Changing a minibinder against endoribonuclease YbeY

The target is endoribonuclease YbeY from a Gammaproteobacteria bacterium.

Target sequence: MKIAAEIQFASSSQDLPSESDIEDWIRETLCEGGRDRAELTIRVVDEEEITSLNSRYRHCNSPTDVLAFPHQLPGEIETDLLGDVVVCAGVVNEQAIKYQVDRQAHWARIIAHGILHLLGFDHEQPQSTLVMETAESAILSRLGLRHPELHGHAS

Starting binder sequence: EEIDEEVEELIKFLELIANNGFFSRRARKLFEFFERNEDDEGDREEAIEIAADFVKRYKNGDFVVYAR

Backbone model:
């Protein structure tokens, strides 16, 4: 497996996952997606930057937890580049608290979700939603993580 | 091999994008594509059109983006 991942910490938050944890999540997600070669960027930001991106590219004037930008280069350019995932630390940390989810599990799910979009997964229909959520569940399970939305609350 | 003035101006603009955001890897891939296609005038013209389209979409905020 040959992965070129750039992890950019552009957040003032003190509650960030380690670079090595993010690398593990990237590797497991790419494995689930059937990729043994990839290039991508994970950028961790605060609410101002992600709101600006959300406004510019989705026309929503609010923060969000994650945005995924496929590379969108033409087919003439052969590349292993997937694109970029931008994650808002404050939103993800607040969600983990609000929904009583283990912080590591929530971060891993959010980053995996973004990478799966770069790999062509979507959730526009019930079948594609099931496929994407099944992949997310498998990824987190292999990482030893459990997320209520994927693995249920019935414990 | 000599670089056309039009290509130089386009490359300078792509470098500006790379310095001001996280799209720098896309700019790098476009530079590499230019280099691989320098030997054919048709391929060079196509590479210019591809880069110009990318710049236009970047300026207009016209990229596909996914949210959760």
């Amino acid at each position: 497996m040959k992965i070129a991942a750039e992890i950019q910490f552009a957040s003032s938050s003190q509650d960030l996952p380690s670079e090595s944890d993010i690398e593990d999540w990237i590797r497991e997600t790419l494995c689930e997606g059937g990729r043994d070669r990839a290039e991508l960027t994970i950028r961790v930001v605060d609410e101002e930057e992600i709101t600006s991106l959300n406004s510019r590219y989705r026309h929503c004037n609010s923060p969000t937890d994650v945005l995924a930008f496929p590379h969108q280069l033409p087919g003439e350019i052969e590349t292993d580049l997937l694109g970029d995932v931008v994650v808002c630390a404050g939103v993800v940390n607040e969600q983990a608290i609000k929904y009583q989810v283990d912080r590591q599990a929530h971060w891993a799910r959010i980053i995996a979700h973004g990478i799966l979009h770069l790999l062509g997964f979507d959730h526009e229909q019930p079948q594609s939603t099931l496929v994407m959520e099944t992949a997310e569940s498998a990824i987190l399970s292999r990482l030893g993580l459990r997320h209520p939305e994927l693995h249920g609350h019935a414990s | 091999e000599e670089i056309d003035e039009e290509v130089e101006e386009l490359i300078k603009f792509l470098e500006l994008i790379a310095n001001n955001g996280f799209f720098s890897r896309r700019a790098r891939k476009l530079f590499e594509f230019f280099e691989r296609n320098e030997d054919d005038e048709g391929d060079r013209e196509e590479a210019i059109e591809i880069a110009a389209d990318f710049v236009k979409r970047y300026k207009n905020g016209d990229f596909v983006v996914y949210a959760r």

All structures and effects on binding described here are computed, and none has been tested by experiment.

1. Q: The starting binder is the current lead. Its loop residue G21 has no steady target contact. What does G to P at position 21 do?
A: Predicted binding is essentially unchanged, and the lead stays. P21 rests against target R43 and makes a backbone hydrogen bond to target Q8, but contacts lost elsewhere may offset this.

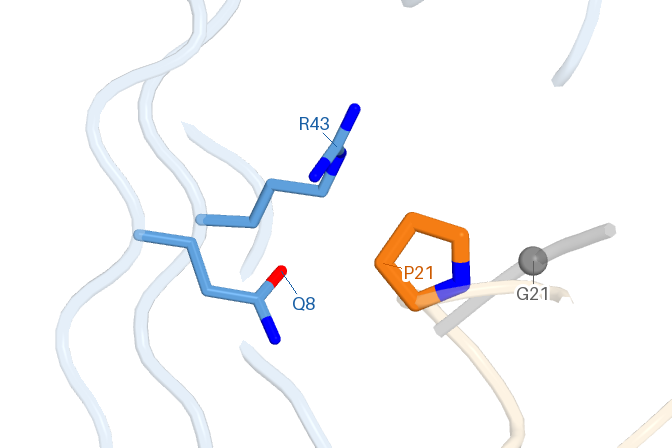
G to P at binder position 21 near target Q8 and R43, with the old side chain gray, the new one orange and target residues blue. In every panel, a dashed line is a polar contact in that particular model; some don't hold up in repeat predictions, and the text doesn't count them.

2. Q: Binder loop residue F22 lies against target R43, L53, F69, D84 and V86, while binder R57, in helix 3, hydrogen-bonds to the backbone of target Q72. What follows from F to K at position 22 with R to P at position 57?
A: The variant is a poorer predicted binder and is set aside. It cannot be placed reliably on the target. A charge in a partly hydrophobic patch or a proline in a helix could be responsible.

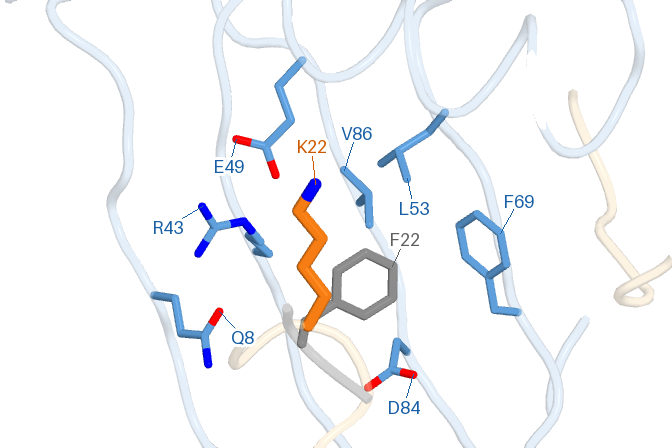
F to K at binder position 22, with target R43, L53, F69, D84 and V86.

3. Q: In binder helix 2, K29 forms a salt bridge with target E39 and touches L73, and F33 meets target E76 and I77. How does K to E at position 29 fare with F to W at position 33?
A: The pair is predicted to impair binding and is dropped. E29 keeps target L73 and hydrogen-bonds to T79, but sits beside the like-charged E39. W33 retains only target I77. Repulsion is a plausible cause, though neither change is tested alone.

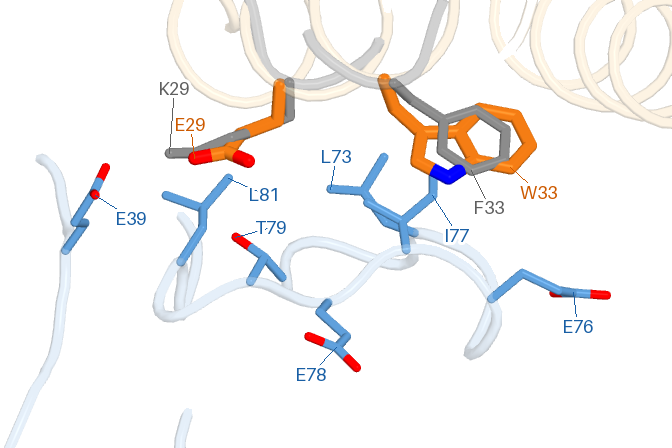
K to E at binder position 29 and F to W at position 33, with target E39, L73, E76, I77 and T79.

4. Q: Binder I50, in helix 3, touches target P74. What is the effect of I to F at position 50?
A: It gives a predicted gain, and this variant becomes the current lead. F50 reaches target E76 as well as P74, so the larger ring probably covers this target loop more fully. Binder R57 loses its hydrogen bond to target Q72 along the way.

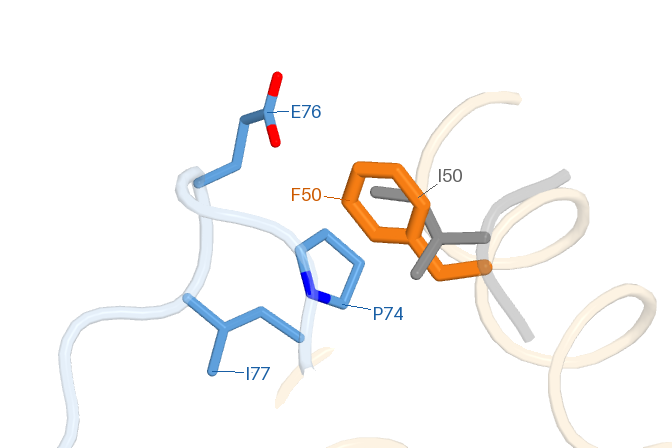
I to F at binder position 50, with target P74, E76 and I77.

5. Q: Binder G21 has no steady contact, and the backbone of binder K59 hydrogen-bonds to target R56. Binder R68, the C-terminal residue, forms a salt bridge with target D65, hydrogen-bonds to Q95 and touches I110 and H113, near the like-charged R109. What about G to P at position 21, K to L at position 59 and R to N at position 68?
A: Together they bring a predicted loss and are not kept. P21 touches target R43, and L59 only grazes target R56. N68 hydrogen-bonds to target D65 and H113 but gives up the salt bridge, Q95 and I110. A short, neutral side chain may suit that site less well, although any of the changes could contribute.

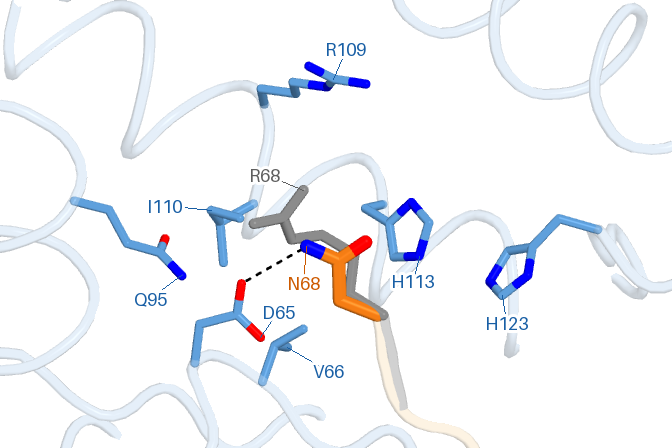
R to N at binder position 68, with target D65, Q95, R109, I110 and H113.

6. Q: Binder R25, in helix 2, forms salt bridges with target E6 and E39, hydrogen-bonds to T41 and touches L81. Binder F50 covers target P74 and E76, and the binder K59 backbone bonds to target R56. What comes of R to H at position 25, F to E at position 50 and K to R at position 59?
A: The predicted loss is large, so the lead stands. H25 keeps target E6 and L81 but forms no salt bridges, E50 touches only target P74, and R59 has little contact with target R56. Losing both the charge pairing and the aromatic ring probably hurts.

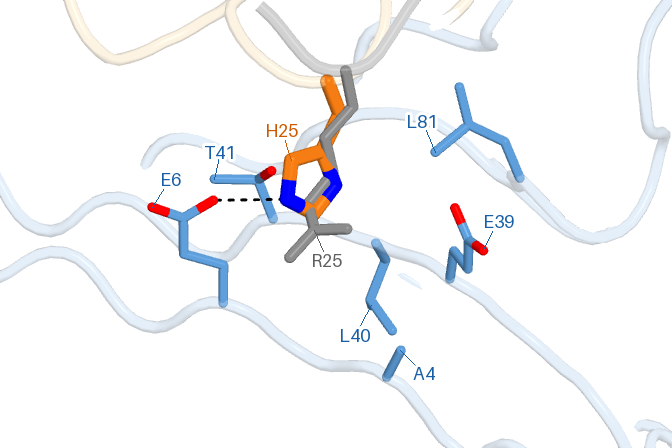
R to H at binder position 25, with target E6, E39, T41 and L81.

7. Q: Binder L10, in helix 1, has no steady target contact, and binder loop residue F63 leans on target Y57. How do L to A at position 10 and F to M at position 63 compare with the lead?
A: Predicted binding stays level, and neither is adopted. A10 also lacks steady contact, while M63 still meets target Y57, suggesting that methionine can stand in for the ring.

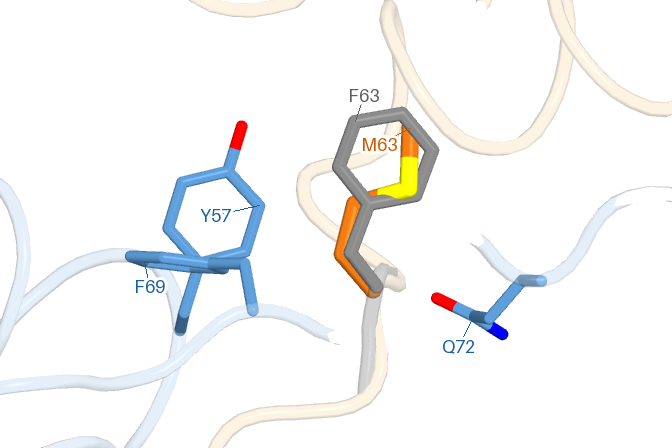
F to M at binder position 63, with target Y57, F69 and Q72.

8. Q: Binder R57 now only brushes target Q72. What does R to P at position 57 do alone?
A: It is predicted to impair binding severely and is discarded. No dependable bound arrangement emerges. With so little contact to lose, the likely cause is proline distorting helix 3, which could also account for variant 2.

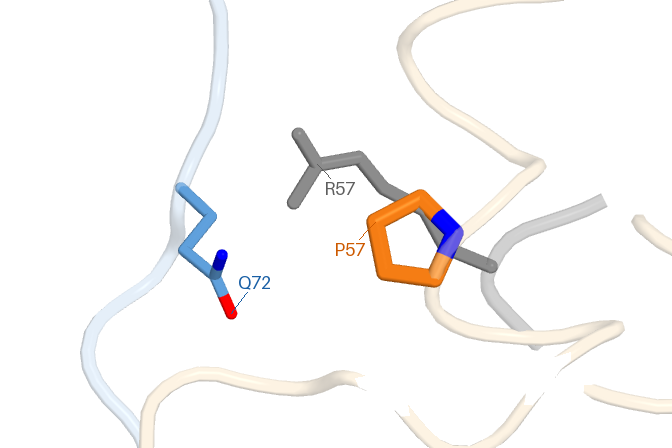
R to P at binder position 57, with target Q72.

9. Q: Binder loop residue F23 touches target Y57 and F69, the binder Y58 backbone hydrogen-bonds to target R56, and binder A67 touches target R58. What results from F to W at position 23, Y to F at position 58 and A to G at position 67?
A: This is a poorer predicted binder, and the lead is unchanged. W23 and F58 preserve the old contacts, while G67 trades target R58 for a backbone hydrogen bond to H117. Glycine may loosen the binder's tail, but the contacts offer no clear explanation.

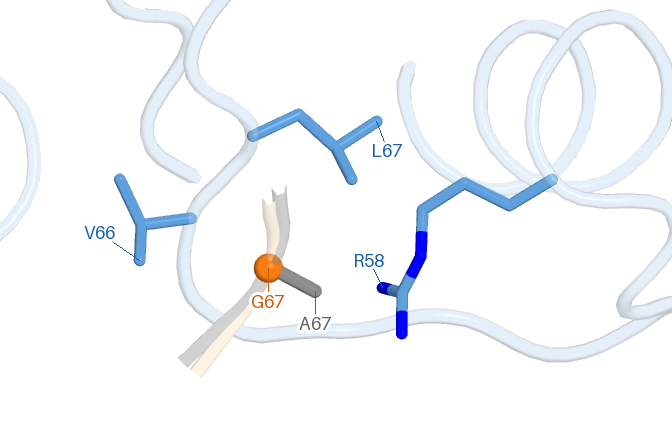
A to G at binder position 67, with target R58, V66 and L67.

10. Q: Binder F22 contacts target R43, F69, D84 and V86. Binder V64, in the tail, touches target P70 and Q72, with a backbone hydrogen bond to Q72. What happens with F to V at position 22 and V to R at position 64?
A: The pair is predicted to improve binding and joins the current lead. V22 keeps its target partners except F69, and R64 makes the same contacts as valine did. These contacts do not explain the gain, and neither change can be credited alone.

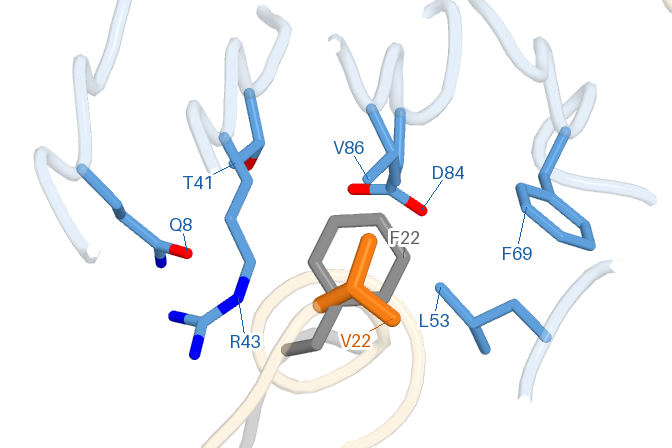
F to V at binder position 22, with target R43, F69, D84 and V86.

11. Q: Binder F23 touches target L53, Y57 and F69. Binder E46, in helix 3, lies near the like-charged target E76, and binder V65 nestles among target Y57, R58, L67 and F69. How do F to L at position 23, E to R at position 46 and V to D at position 65 fare?
A: The variant is a far poorer predicted binder and is rejected. Its position on the target is uncertain. Putting aspartate into largely hydrophobic surroundings is the likeliest problem, though the other changes are not ruled out.

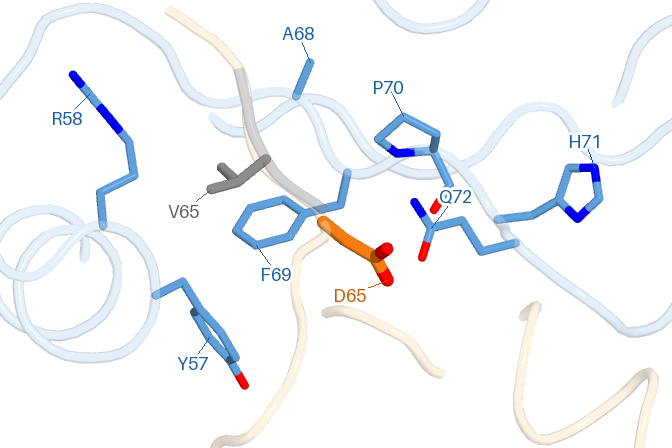
V to D at binder position 65, with target Y57, R58 and F69.

12. Q: The binder Y58 backbone hydrogen-bonds to target R56. Binder R64 touches target P70 and Q72, bonding to Q72 through its backbone. What about Y to A at position 58 with R to E at position 64?
A: There is no appreciable predicted change, so the lead remains. The A58 backbone bonds to target Y57 instead, and E64 keeps the same contacts despite its reversed charge. Both positions seem to work mainly through the backbone.

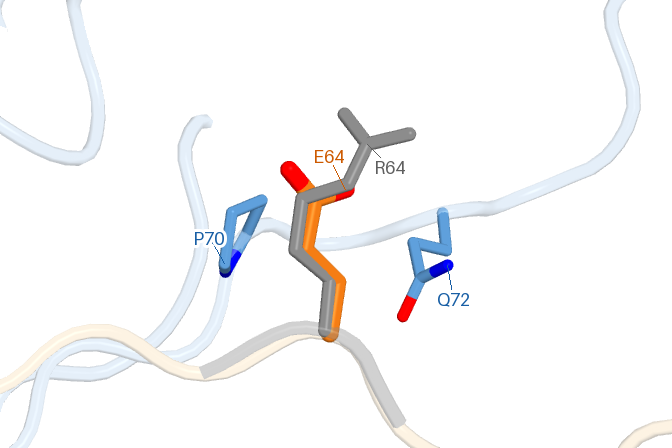
R to E at binder position 64, with target P70 and Q72.

13. Q: Binder L30, in helix 2, rests against target L73 and I77, and binder F63 against target Y57. What follows from L to Q at position 30 and F to L at position 63?
A: A predicted loss follows, and both are left behind. Q30 only skims target L73, and binder R26 and K29 lose contacts with the same target loop. L63 keeps target Y57 and adds F69, so the polar residue at position 30 is the stronger suspect.

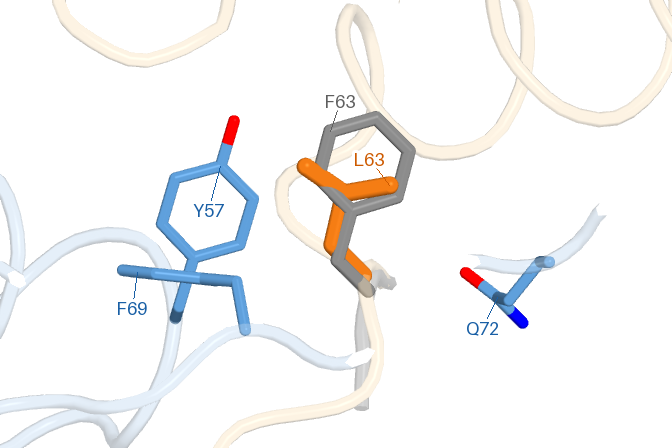
F to L at binder position 63, with target Y57, F69 and Q72.

14. Q: Binder G21 now lies just within reach of target Q8 and R43. What does G to P at position 21 do in this lead?
A: Here it is predicted to impair binding, and glycine stays. P21 touches target R43, but binder V22 loses that contact and binder R64 loses target P70. Since the same change is neutral in variant 1, its cost may depend on context, perhaps on having valine next door.

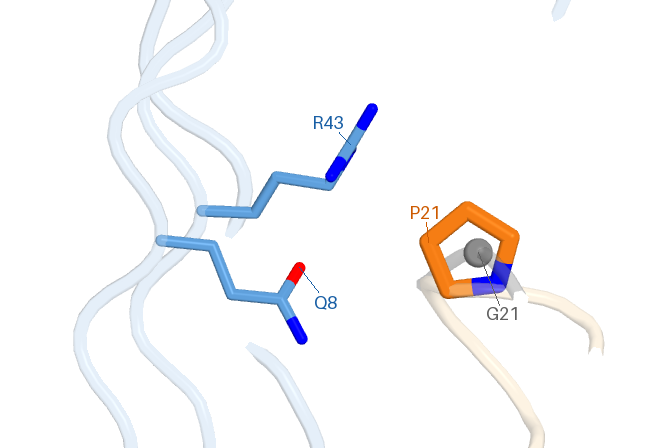
G to P at binder position 21, with target Q8 and R43.

15. Q: Binder E2 has no steady target contact, and binder G61 only brushes target R56 and Y57. Binder R26, in helix 2, forms a salt bridge with target D84, hydrogen-bonds to the target backbone at F69, P70 and H71, and touches L73. What comes of E to F at position 2, R to A at position 26 and G to A at position 61?
A: The variant is a better predicted binder and becomes the current lead. F2 makes no steady contact, A26 keeps only target L73, and A61 settles against target R56 and Y57. The binder F23 backbone now hydrogen-bonds to target D84, while binder R64 loses target Q72. The new contacts may compensate for the arginine's lost bonds, but no change is isolated.

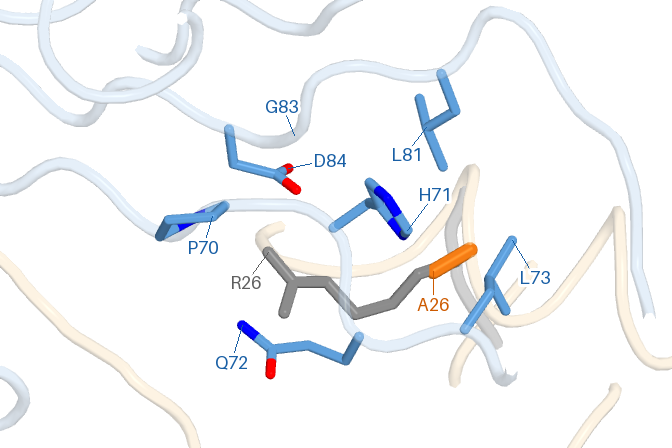
R to A at binder position 26, with target P70, H71, L73 and D84.

16. Q: Binder R57 makes only marginal contact with target Q72. What is the effect of R to S at position 57?
A: Predicted binding holds steady, and the change is not carried forward. S57 has no lasting target contact. The arginine appears dispensable, which supports a backbone explanation for the proline result.

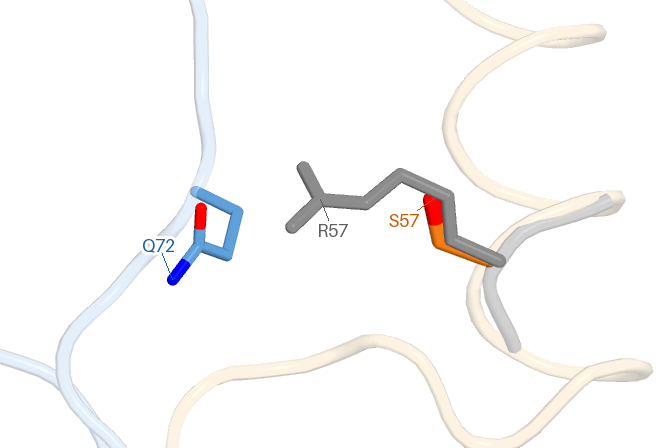
R to S at binder position 57, with target Q72.

17. Q: Binder K29 forms a salt bridge with target E39 and touches L73, while binder F63 meets target Y57 and Q72. How do K to Y at position 29 and F to M at position 63 fare?
A: The predicted effect is neutral, and the lead stays. Y29 hydrogen-bonds to target E39 and spreads over L73, T79 and L81, perhaps making up for the salt bridge. M63 keeps the old contacts.

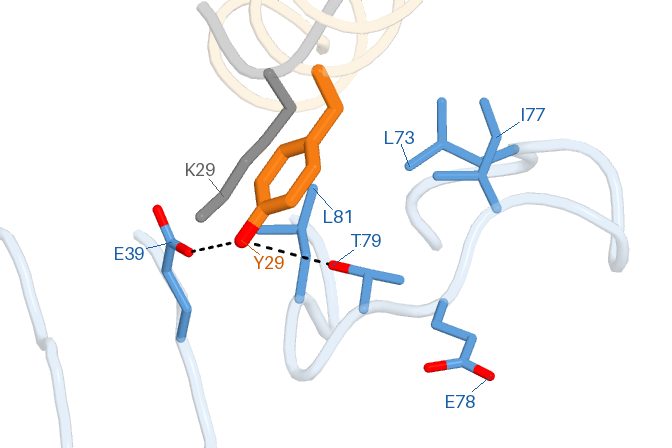
K to Y at binder position 29, with target E39, L73, T79 and L81.

The best design is variant 15, a far better predicted binder than the start, with a confidently modelled interface. It carries E to F at position 2, F to V at position 22, R to A at position 26, I to F at position 50, G to A at position 61 and V to R at position 64.

Final binder sequence: EFIDEEVEELIKFLELIANNGVFSRAARKLFEFFERNEDDEGDREEAIEFAADFVKRYKNADFRVYAR

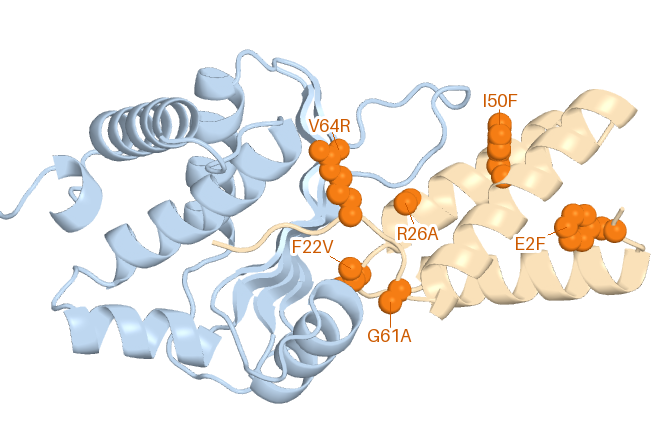
The final complex, with the target pale blue, the binder pale orange and side chains that differ from the start as orange spheres.

The predictions favor hydrophobic binder side chains at two target surfaces. Binder V22, F23, A61, F63 and V65 gather around target Y57 and F69, with methionine tolerated at position 63. Binder L30, F33 and F50 cover the target loop from L73 to I77, where phenylalanine at position 50 is the one predicted gain traced to a single change.

The favored polar contacts are binder R25 with target E6 and E39, lysine or tyrosine at binder position 29 with target E39, and binder R68 with target D65. The binder Y66 backbone also pairs with target A68. Binder positions 58 and 64 accept varied side chains, and alanine can serve at position 26.

The predictions argue most clearly against proline at binder position 57, and against proline at position 21 in the lead carrying V22. With less certainty, because these changes come in groups, they disfavor an acid facing target E39, shorter replacements for binder R25 or R68, and polar or charged residues at binder positions 30, 50 and 65.